# Editing a minibinder against a GbsR/MarR regulator

The target is a GbsR/MarR family transcriptional regulator from Streptomyces.

Target sequence: MDDRTLAYTDRMAAFYAREYGFPPVAGRVLGYLLVCQPPQQTIAQLAGGLLASRSAIVGAVDLLAGHHAVRRTRSAGQRADYIGLDPRALEPSGFEGATYRQQAELAREALRLLDEGDTQRRSIIEEAAAFYDFMAERMPQLLDEWHAQRVRPRERD

Starting binder: KPSLPESIGDNMKMYGRLVRGFRRYLRENGLEPTEENIKEFLREELRDYEEEVFEHYLKLMTIHFKYQ

Computed backbone of the complex, before any changes:
């Protein structure tokens, strides 16, 4: 494995630890599976490639499989499971409107509890509710727009 | 009662919040990361969620702290 790949897996480890609380080895496994050849690896191959213990790799794979980021497969006649990237691992996220709708409802509930003369807090909360409504509507539309863009450029070609 | 988000990324964000919260819980109470302590933390933290959500994160956090 070249130094650029090792550096990449370390950057993935740092990112997933910071953003998702993952142990560093889990981020390294995920990063390696994005770029490795062959694209599917045994536990032994992952341990050798990442210079990590087999037990550390097993733990990382178990965690990543539980998150549906990697997938285990075993074909007839194979002695060990092969580990590869789950097709869902890099799907777009953060486009669900339901959380924003809940935040808007909580903001409106707060307005119902505030005295009508508390104009400063009411103004702040009203603006927040409007923002949450906007996001609840727009985020699903952005995901739809992304899916449409992915098809349209190909059709023009 | 909220259920699991469908996207893997949104589930990972919630996971990160739970892991960070659990580490703070351990630190503030002088506790070790045992399965019993994970369960106790998650019962309170996820009290308003579907049982499926509790089971999901209990499994993941147990794996996480087993290999620590």
């Amino acid at each position: 494995m070249d130094d650029r790949t090792l550096a990449y897996t370390d950057r993935m480890a740092a990112f997933y630890a910071r953003e998702y609380g993952f142990p560093p080895v889990a981020g390294r496994v995920l990063g390696y599976l994005l770029v490795c050849q062959p694209p599917q690896q045994t536990i032994a191959q992952l341990a050798g490639g990442l210079l990590a213990s087999r037990s550390a790799i097993v733990g990382a794979v178990d965690l990543l499989a539980g998150h549906h980021a990697v997938r285990r497969t075993r074909s007839a006649g194979q002695r060990a499971d092969y580990i590869g990237l789950d097709p869902r691992a890099l799907e777009p996220s953060g486009f669900e409107g339901a959380t924003y709708r809940q935040q808007a409802e909580l903001a409106r509930e707060a307005l119902r509890l505030l005295d009508e003369g508390d104009t400063q807090r009411r103004s702040i909360i009203e603006e927040a509710a409007a923002f949450y409504d906007f996001m609840a509507e727009r985020m699903p539309q952005l995901l739809d727009e992304w899916h449409a863009q992915r098809v349209r450029p190909r059709e023009r070609d | 009662k909220p259920s699991l988000p469908e996207s893997i990324g949104d589930n990972m964000k919630m996971y990160g919040r739970l892991v960070r919260g659990f580490r703070r819980y351990l630190r503030e109470n002088g506790l070790e990361p045992t399965e019993e302590n994970i369960k106790e933390f998650l019962r309170e933290e996820l009290r308003d969620y579907e049982e499926e959500v509790f089971e999901h994160y209990l499994k993941l956090m147990t794996i996480h702290f087993k290999y620590q």

All structures and binding outcomes here are computed predictions, not measurements.

## Trial 1

Binder P2 lies in the opening loop, with no lasting target contact. What does P2K do to the starting design, our first incumbent?

Prediction: The two perform about equally in silico. Lysine also forms no lasting contact, which probably explains the tie. The edit is dropped.

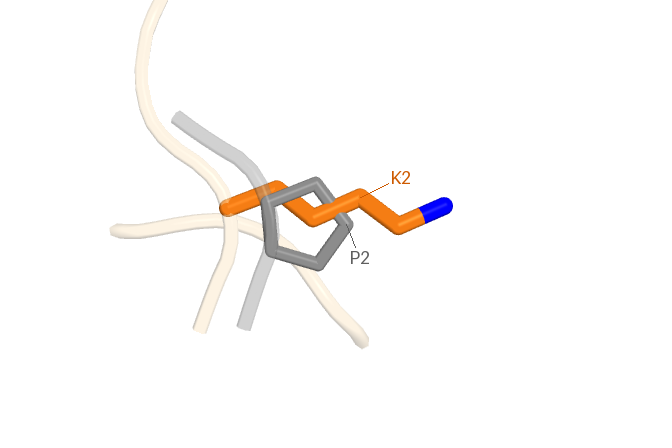
P2K, with no target residue near enough to draw; close-ups show old side chains in gray, new ones in orange and target residues in blue. Dashes in these pictures mark polar contacts in a single prediction; some don't hold up in repeat predictions, and the text doesn't count them.

## Trial 2

Binder D10, in helix 1, hydrogen-bonds to the target's G94 backbone near the like-charged E96. Binder L60, in helix 3, rests against target L63, G66 and H67. How do D10Y and L60A fare together?

Prediction: The variant is a far poorer predicted binder, with no reliable placement on the target. Alanine may leave a packing gap, but either edit could be responsible. Neither is kept.

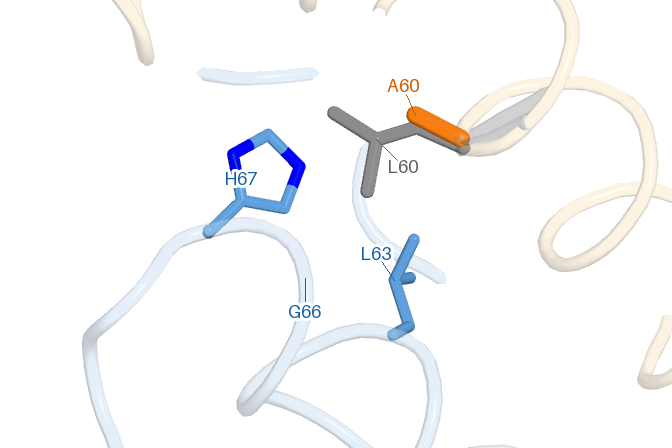
L60A, overlaid on the earlier design's pose, beside target L63, G66 and H67.

## Trial 3

In binder helix 1, N11 has no consistent partner, while Y15 lies against target F22 and H67. What follows from N11D with Y15N?

Prediction: The pair outperforms the incumbent in silico, and both edits carry forward. D11 hydrogen-bonds to target H67, while N15 touches H67 and bonds to the target's Y20 backbone. Binder G16 gains a backbone-to-backbone hydrogen bond with Y20 too. Binder H64 trades target F22 for L63, and binder M12 loses target H67.

The smaller residue at 15 may let the backbones approach while aspartate secures the histidine, though the two contributions cannot be separated.

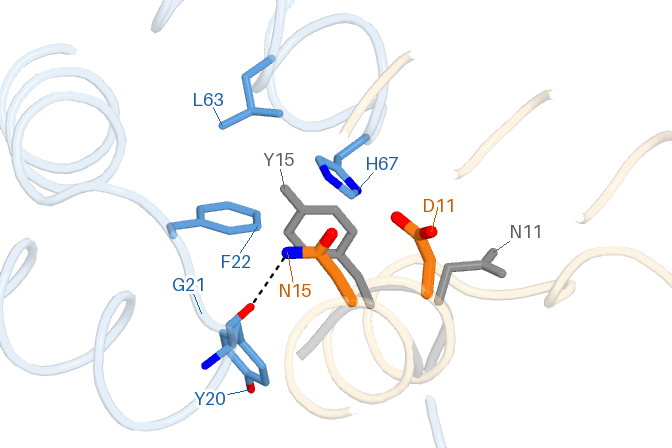
Y15N and N11D among target Y20, G21, F22, L63 and H67.

## Trial 4

Binder Y67, in the terminal loop, touches target G59. Does the larger ring of Y67W matter?

Prediction: Expected binding is about the same. Tryptophan keeps G59 and reaches target S55, but extra contact at this edge apparently adds little. Tyrosine stays.

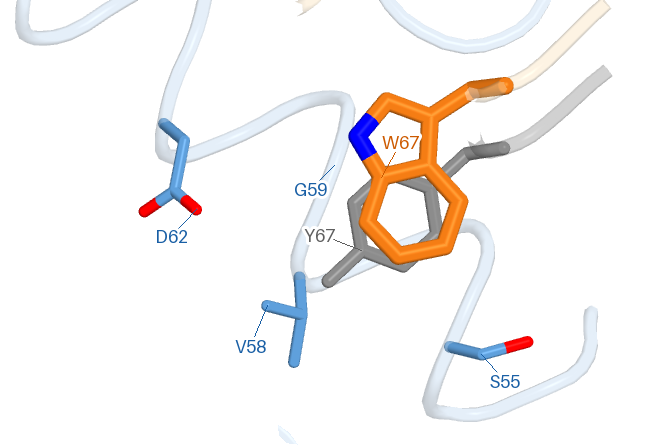
Y67W near target S55, V58, G59 and D62.

## Trial 5

Binder I8, in helix 1, sits against target H68 and R88. What happens when I8V trims it by one carbon?

Prediction: This design is expected to be a stronger binder and becomes the incumbent. Valine keeps both partners and adds target A89. Two contacts of the starting design also return: binder D10 with the target's G94 backbone, and binder K13 with target Y20. The shorter branch plausibly lets the helix settle more snugly.

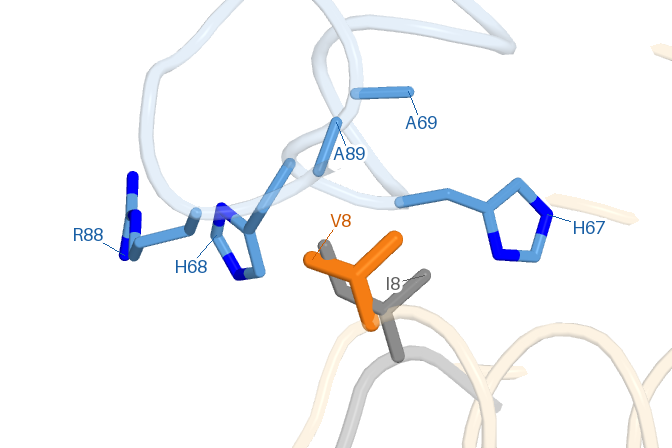
I8V beside target H67, H68, A69, R88 and A89.

## Trial 6

Binder L60 meets target L63, G66 and H67 from helix 3. How does L60K, which introduces a positive charge, compare?

Prediction: It underperforms badly in silico and is discarded. No dependable bound arrangement emerges. A likely reason is the cost of stripping water from a charged group where leucine supplied nonpolar packing.

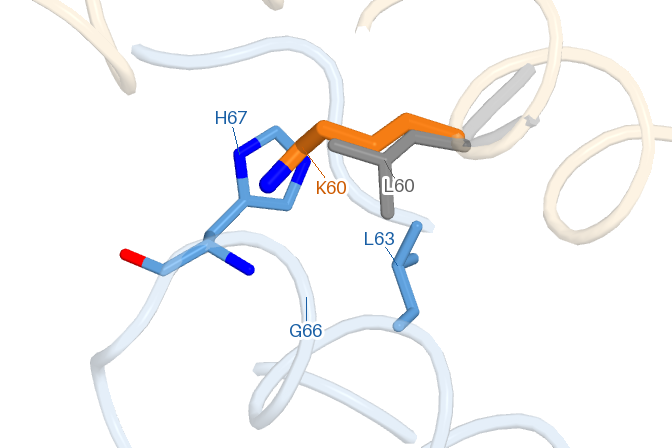
L60K, superimposed on the earlier pose, with target L63, G66 and H67.

## Trial 7

Binder G9, in helix 1, only grazes target Y20 and S93. What comes of adding a side chain with G9Q?

Prediction: The variant is roughly level with the incumbent in silico. Glutamine hydrogen-bonds to target S93 and binder V8 reaches target A69, but binder D10 loses its bond to target G94. These changes may cancel. Glycine remains.

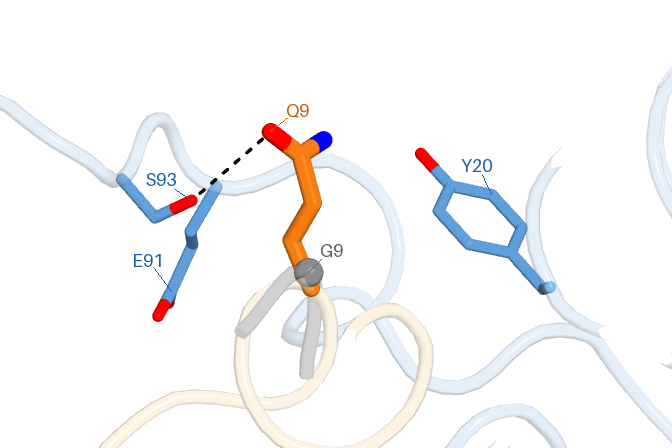
G9Q near target Y20, E91 and S93.

## Trial 8

Binder loop residue S7 brushes target P92 and S93. Does S7H change predicted binding?

Prediction: Hardly at all, and the incumbent stands. Histidine leans on target S93 while binder K13 loses target Y20, possibly an even trade.

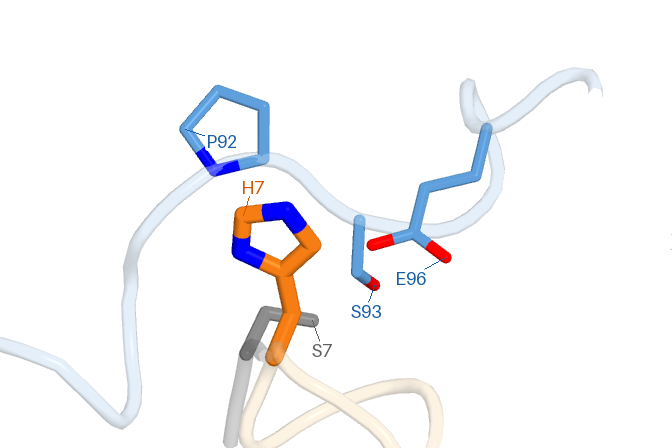
S7H alongside target P92, S93 and E96.

## Trial 9

Binder S7 lightly meets target P92 and S93, while binder M12, in helix 1, nestles among target Y16, Y20 and F22. What is the effect of S7L with M12I?

Prediction: A much weaker binder is expected, and its position on the target is uncertain. Isoleucine branches near the backbone and may fit the aromatic cluster less well than flexible methionine, although S7L could also contribute. Both are dropped.

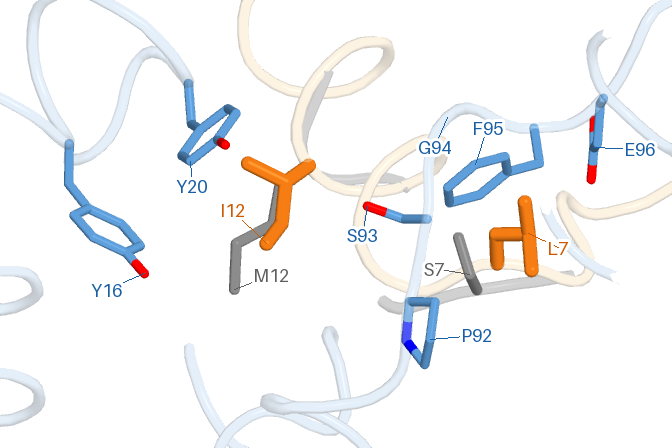
M12I and S7L, laid onto the earlier pose, with target Y16, Y20 and P92 through E96.

## Trial 10

Binder loop residue E6 lies near the similarly negative target E96. Binder V8 touches target H68, R88 and A89. How does E6M combined with V8L perform?

Prediction: It greatly underperforms the incumbent in silico and is set aside. M6 finds no stable partner. L8 keeps target A89 but exchanges H68 and R88 for H67, and binder D10 and K13 lose their contacts with target G94 and Y20. Leucine may unseat helix 1, though this trial does not isolate it.

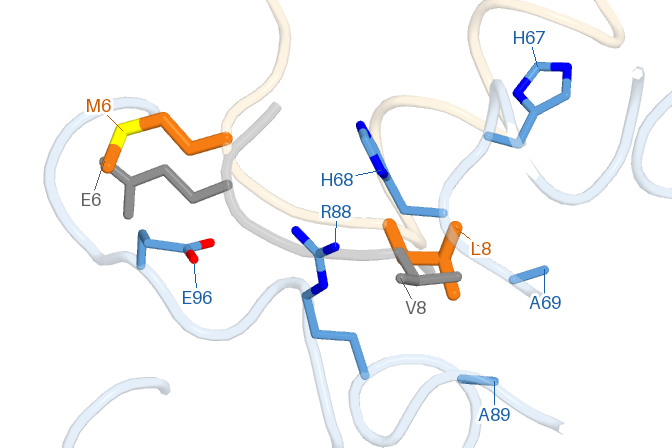
V8L and E6M with target H67, H68, A69, R88, A89 and E96.

## Trial 11

Binder E6 carries a negative charge close to target E96. What does E6A alone do?

Prediction: The result is a comparable predicted binder, so E6 stays. The alanine backbone hydrogen-bonds to E96 without evident benefit. Perhaps water and loop flexibility already soften the repulsion between the glutamates.

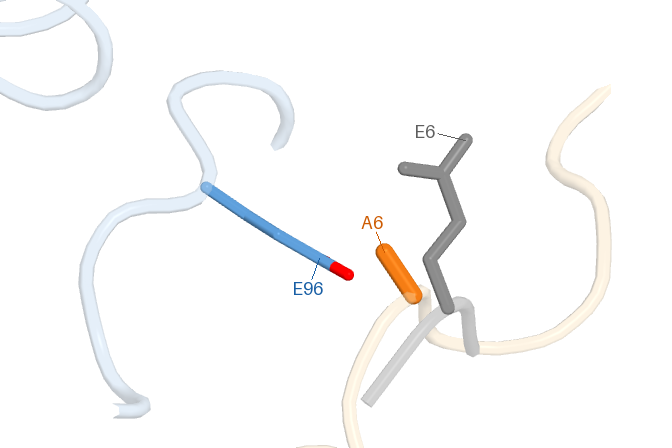
E6A next to target E96.

## Trial 12

Binder I63, in helix 3, presses against target D62 and L63. How does the aromatic edit I63Y fare?

Prediction: It is expected to be a far weaker binder and is not kept. Tyrosine retains D62, but both it and binder H64 lose target L63. The long, rigid ring probably disturbs the nonpolar packing around that leucine.

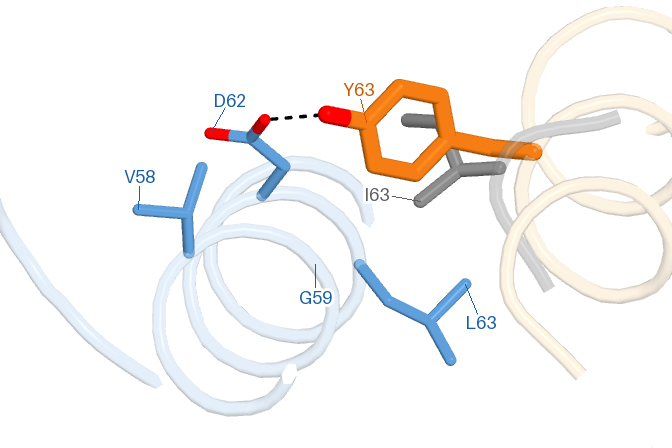
I63Y facing target V58, G59, D62 and L63.

## Trial 13

In the incumbent, binder N15 bonds to the target's Y20 backbone and touches F22 and H67. Binder L60 contacts target L63, G66 and H67. What results from N15V with L60H?

Prediction: The incumbent outperforms this pair by a wide margin in silico and stays. V15 retains only target F22. H60 touches target F22, L63 and H67, hydrogen-bonding to the last. Binder H56 gains target H67, binder I63 gains target G59, and binder H64 bonds to the target's G21 backbone while losing L63.

The new contacts evidently do not compensate. Losing asparagine's hydrogen bond, leucine's fit or both may be the cause.

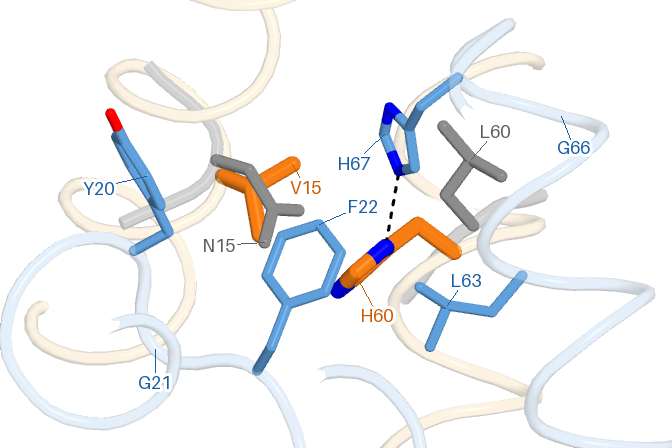
L60H and N15V amid target Y20, G21, F22, L63, G66 and H67.

## Trial 14

Binder R20, in helix 1, hydrogen-bonds to the target's R18 backbone. Binder H56, in helix 3, skims target G66. What do R20K and H56Q do together?

Prediction: They give a much poorer predicted binder and are dropped. Q56 bonds to the G66 backbone, but K20 has no persistent contact. Lysine preserves the charge, so arginine's reach and hydrogen-bonding geometry may matter, though H56Q cannot be cleared.

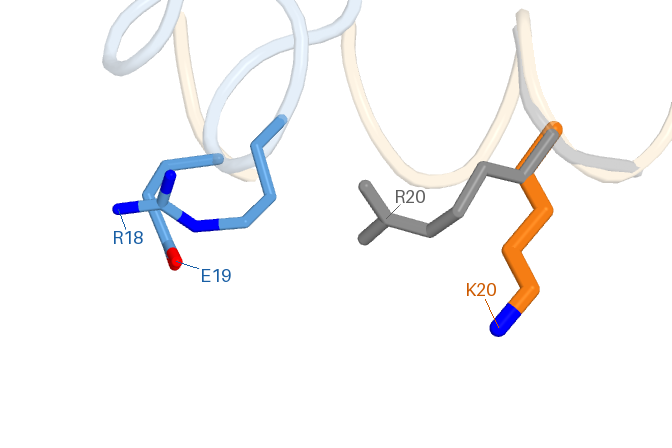
R20K near target R18 and E19.

## Trial 15

Binder L60 lies against target L63, G66 and H67. How does L60F, another hydrophobic residue at this site, compare?

Prediction: Phenylalanine underperforms severely in silico, leaving no trustworthy bound model. Hydrophobicity alone seems insufficient, and the broad, flat ring may not fit where leucine does. L60 is retained.

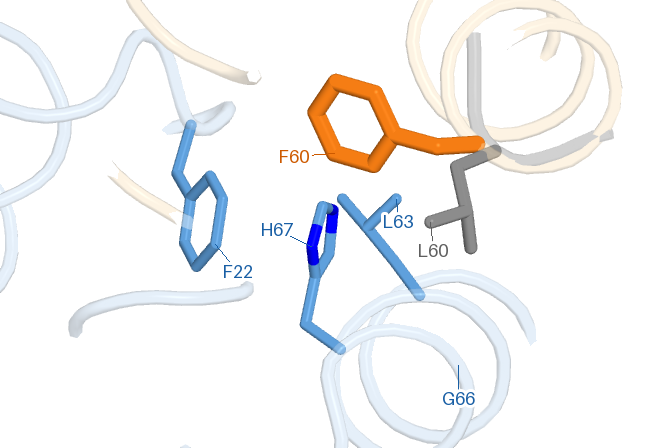
L60F, placed on the earlier pose, with target F22, L63, G66 and H67.

## Trial 16

Binder D11, in helix 1, touches target H67 and hydrogen-bonds to it. What is the outcome of D11F?

Prediction: A far weaker binder is expected, with no clear docking position, so aspartate stays. The phenyl ring cannot replace the hydrogen bond, and its bulk may also crowd the interface.

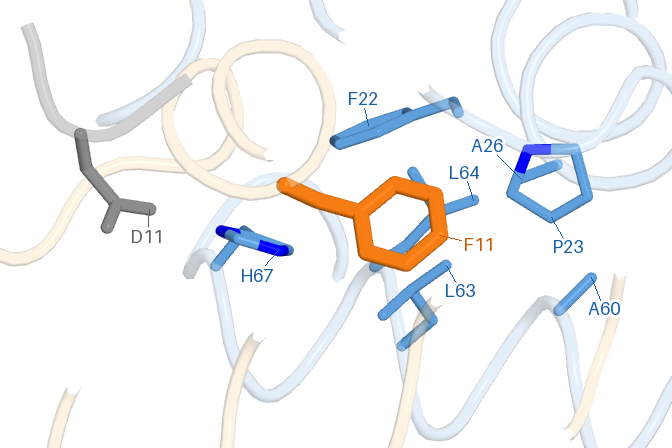
D11F, overlaid on the earlier pose, near target F22, P23, L63, L64 and H67.

## Trial 17

Binder D10 bonds to the target's G94 backbone near E96, and binder L60 meets target L63, G66 and H67. What happens with D10N and L60N?

Prediction: This is a poorer predicted binder and is not adopted. N10 hydrogen-bonds to E96 in place of G94, N60 keeps leucine's partners, and binder H64 gains target F22. The contacts alone do not explain the decline. Burying a polar amide at 60 may be costly, but D10N could share the blame.

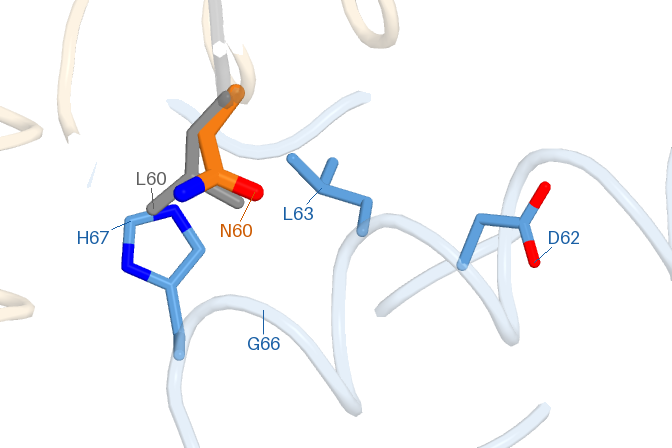
L60N beside target D62, L63, G66 and H67.

## Trial 18

Binder E6 sits in a loop near the like charge of target E96. Does removing its side chain with E6G make a difference?

Prediction: The variant about matches the incumbent in silico, and E6 remains. Like alanine, glycine bonds to E96 through its backbone, again suggesting that the charge repulsion matters little.

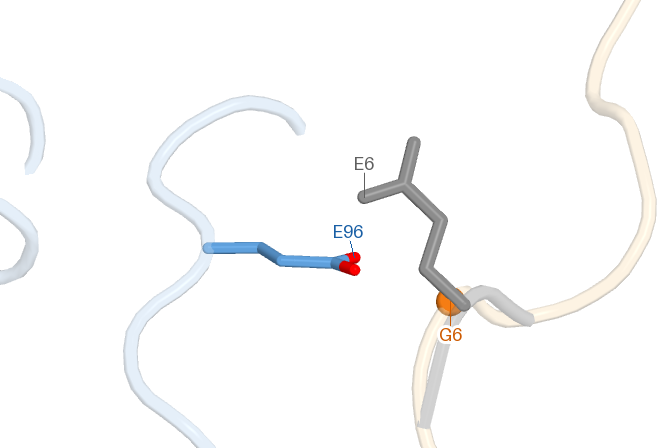
E6G near target E96.

## Trial 19

In helix 1, binder M12 touches target Y16, Y20 and F22, while binder N15 bonds to the target's Y20 backbone and contacts F22 and H67. How do M12F and N15Y fare together?

Prediction: The pair underperforms in silico and is discarded. F12 keeps methionine's partners and adds target H67 and A69, and binder H64 gains target F22. Y15 touches F22 and H67 but lacks the backbone bond. Binder K13 loses target Y20, and binder R20 loses its bond to target R18. The larger rings may prop helix 1 away from these partners.

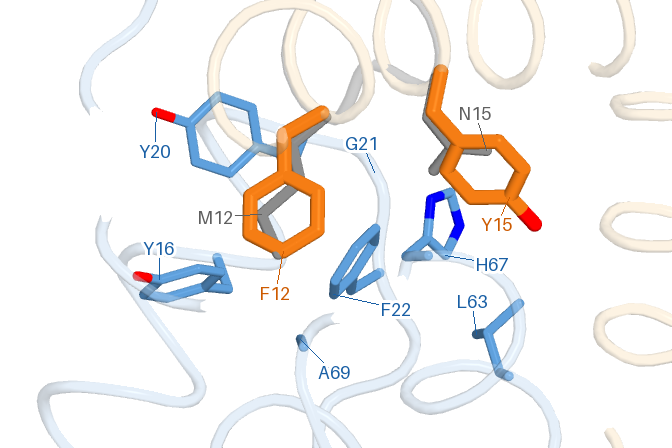
M12F and N15Y among target Y16, Y20, F22, H67 and A69.

## What the predictions favor

The best design overall carries I8V, N11D and Y15N. It is a far better predicted binder than the start, with a confidently modelled interface.

Final binder: KPSLPESVGDDMKMNGRLVRGFRRYLRENGLEPTEENIKEFLREELRDYEEEVFEHYLKLMTIHFKYQ

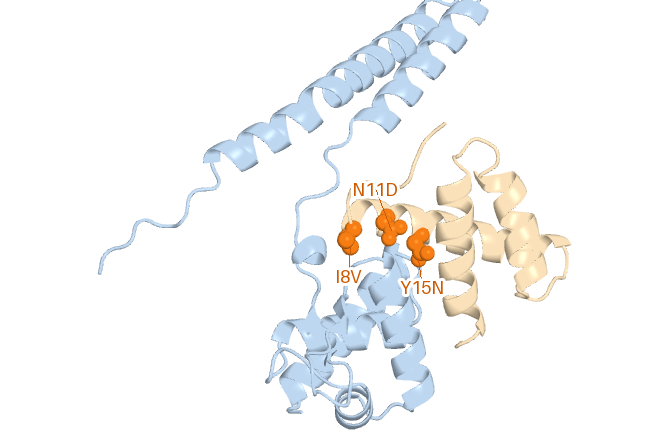
The final complex, with the target pale blue, the binder pale orange and side chains that differ from the start as orange spheres.

On binder helix 1, the predictions favor compact valine at 8 against target H68, R88 and A89. Aspartate at 11 and asparagine at 15, which helped as a pair, supply hydrogen bonds to target H67 and the Y20 backbone, and binder G16 also bonds to that backbone. Flexible methionine at 12 appears to suit target Y16, Y20 and F22, and arginine at 20 reaches the target's R18 backbone, though both preferences rest on paired edits.

On binder helix 3, they favor medium-sized aliphatic side chains around target L63: leucine at 60 and isoleucine at 63. The single edits tried at binder positions 2, 6, 7, 9 and 67 make little computed difference.

The clearest things to avoid in the binder are lysine or phenylalanine at 60, tyrosine at 63 and phenylalanine at 11. Paired edits also caution against leucine at 8, small or polar residues at 60, and giving up the hydrogen bonds from 15 and 20. Overall, the predictions favor close fit and well-placed hydrogen bonds over added bulk.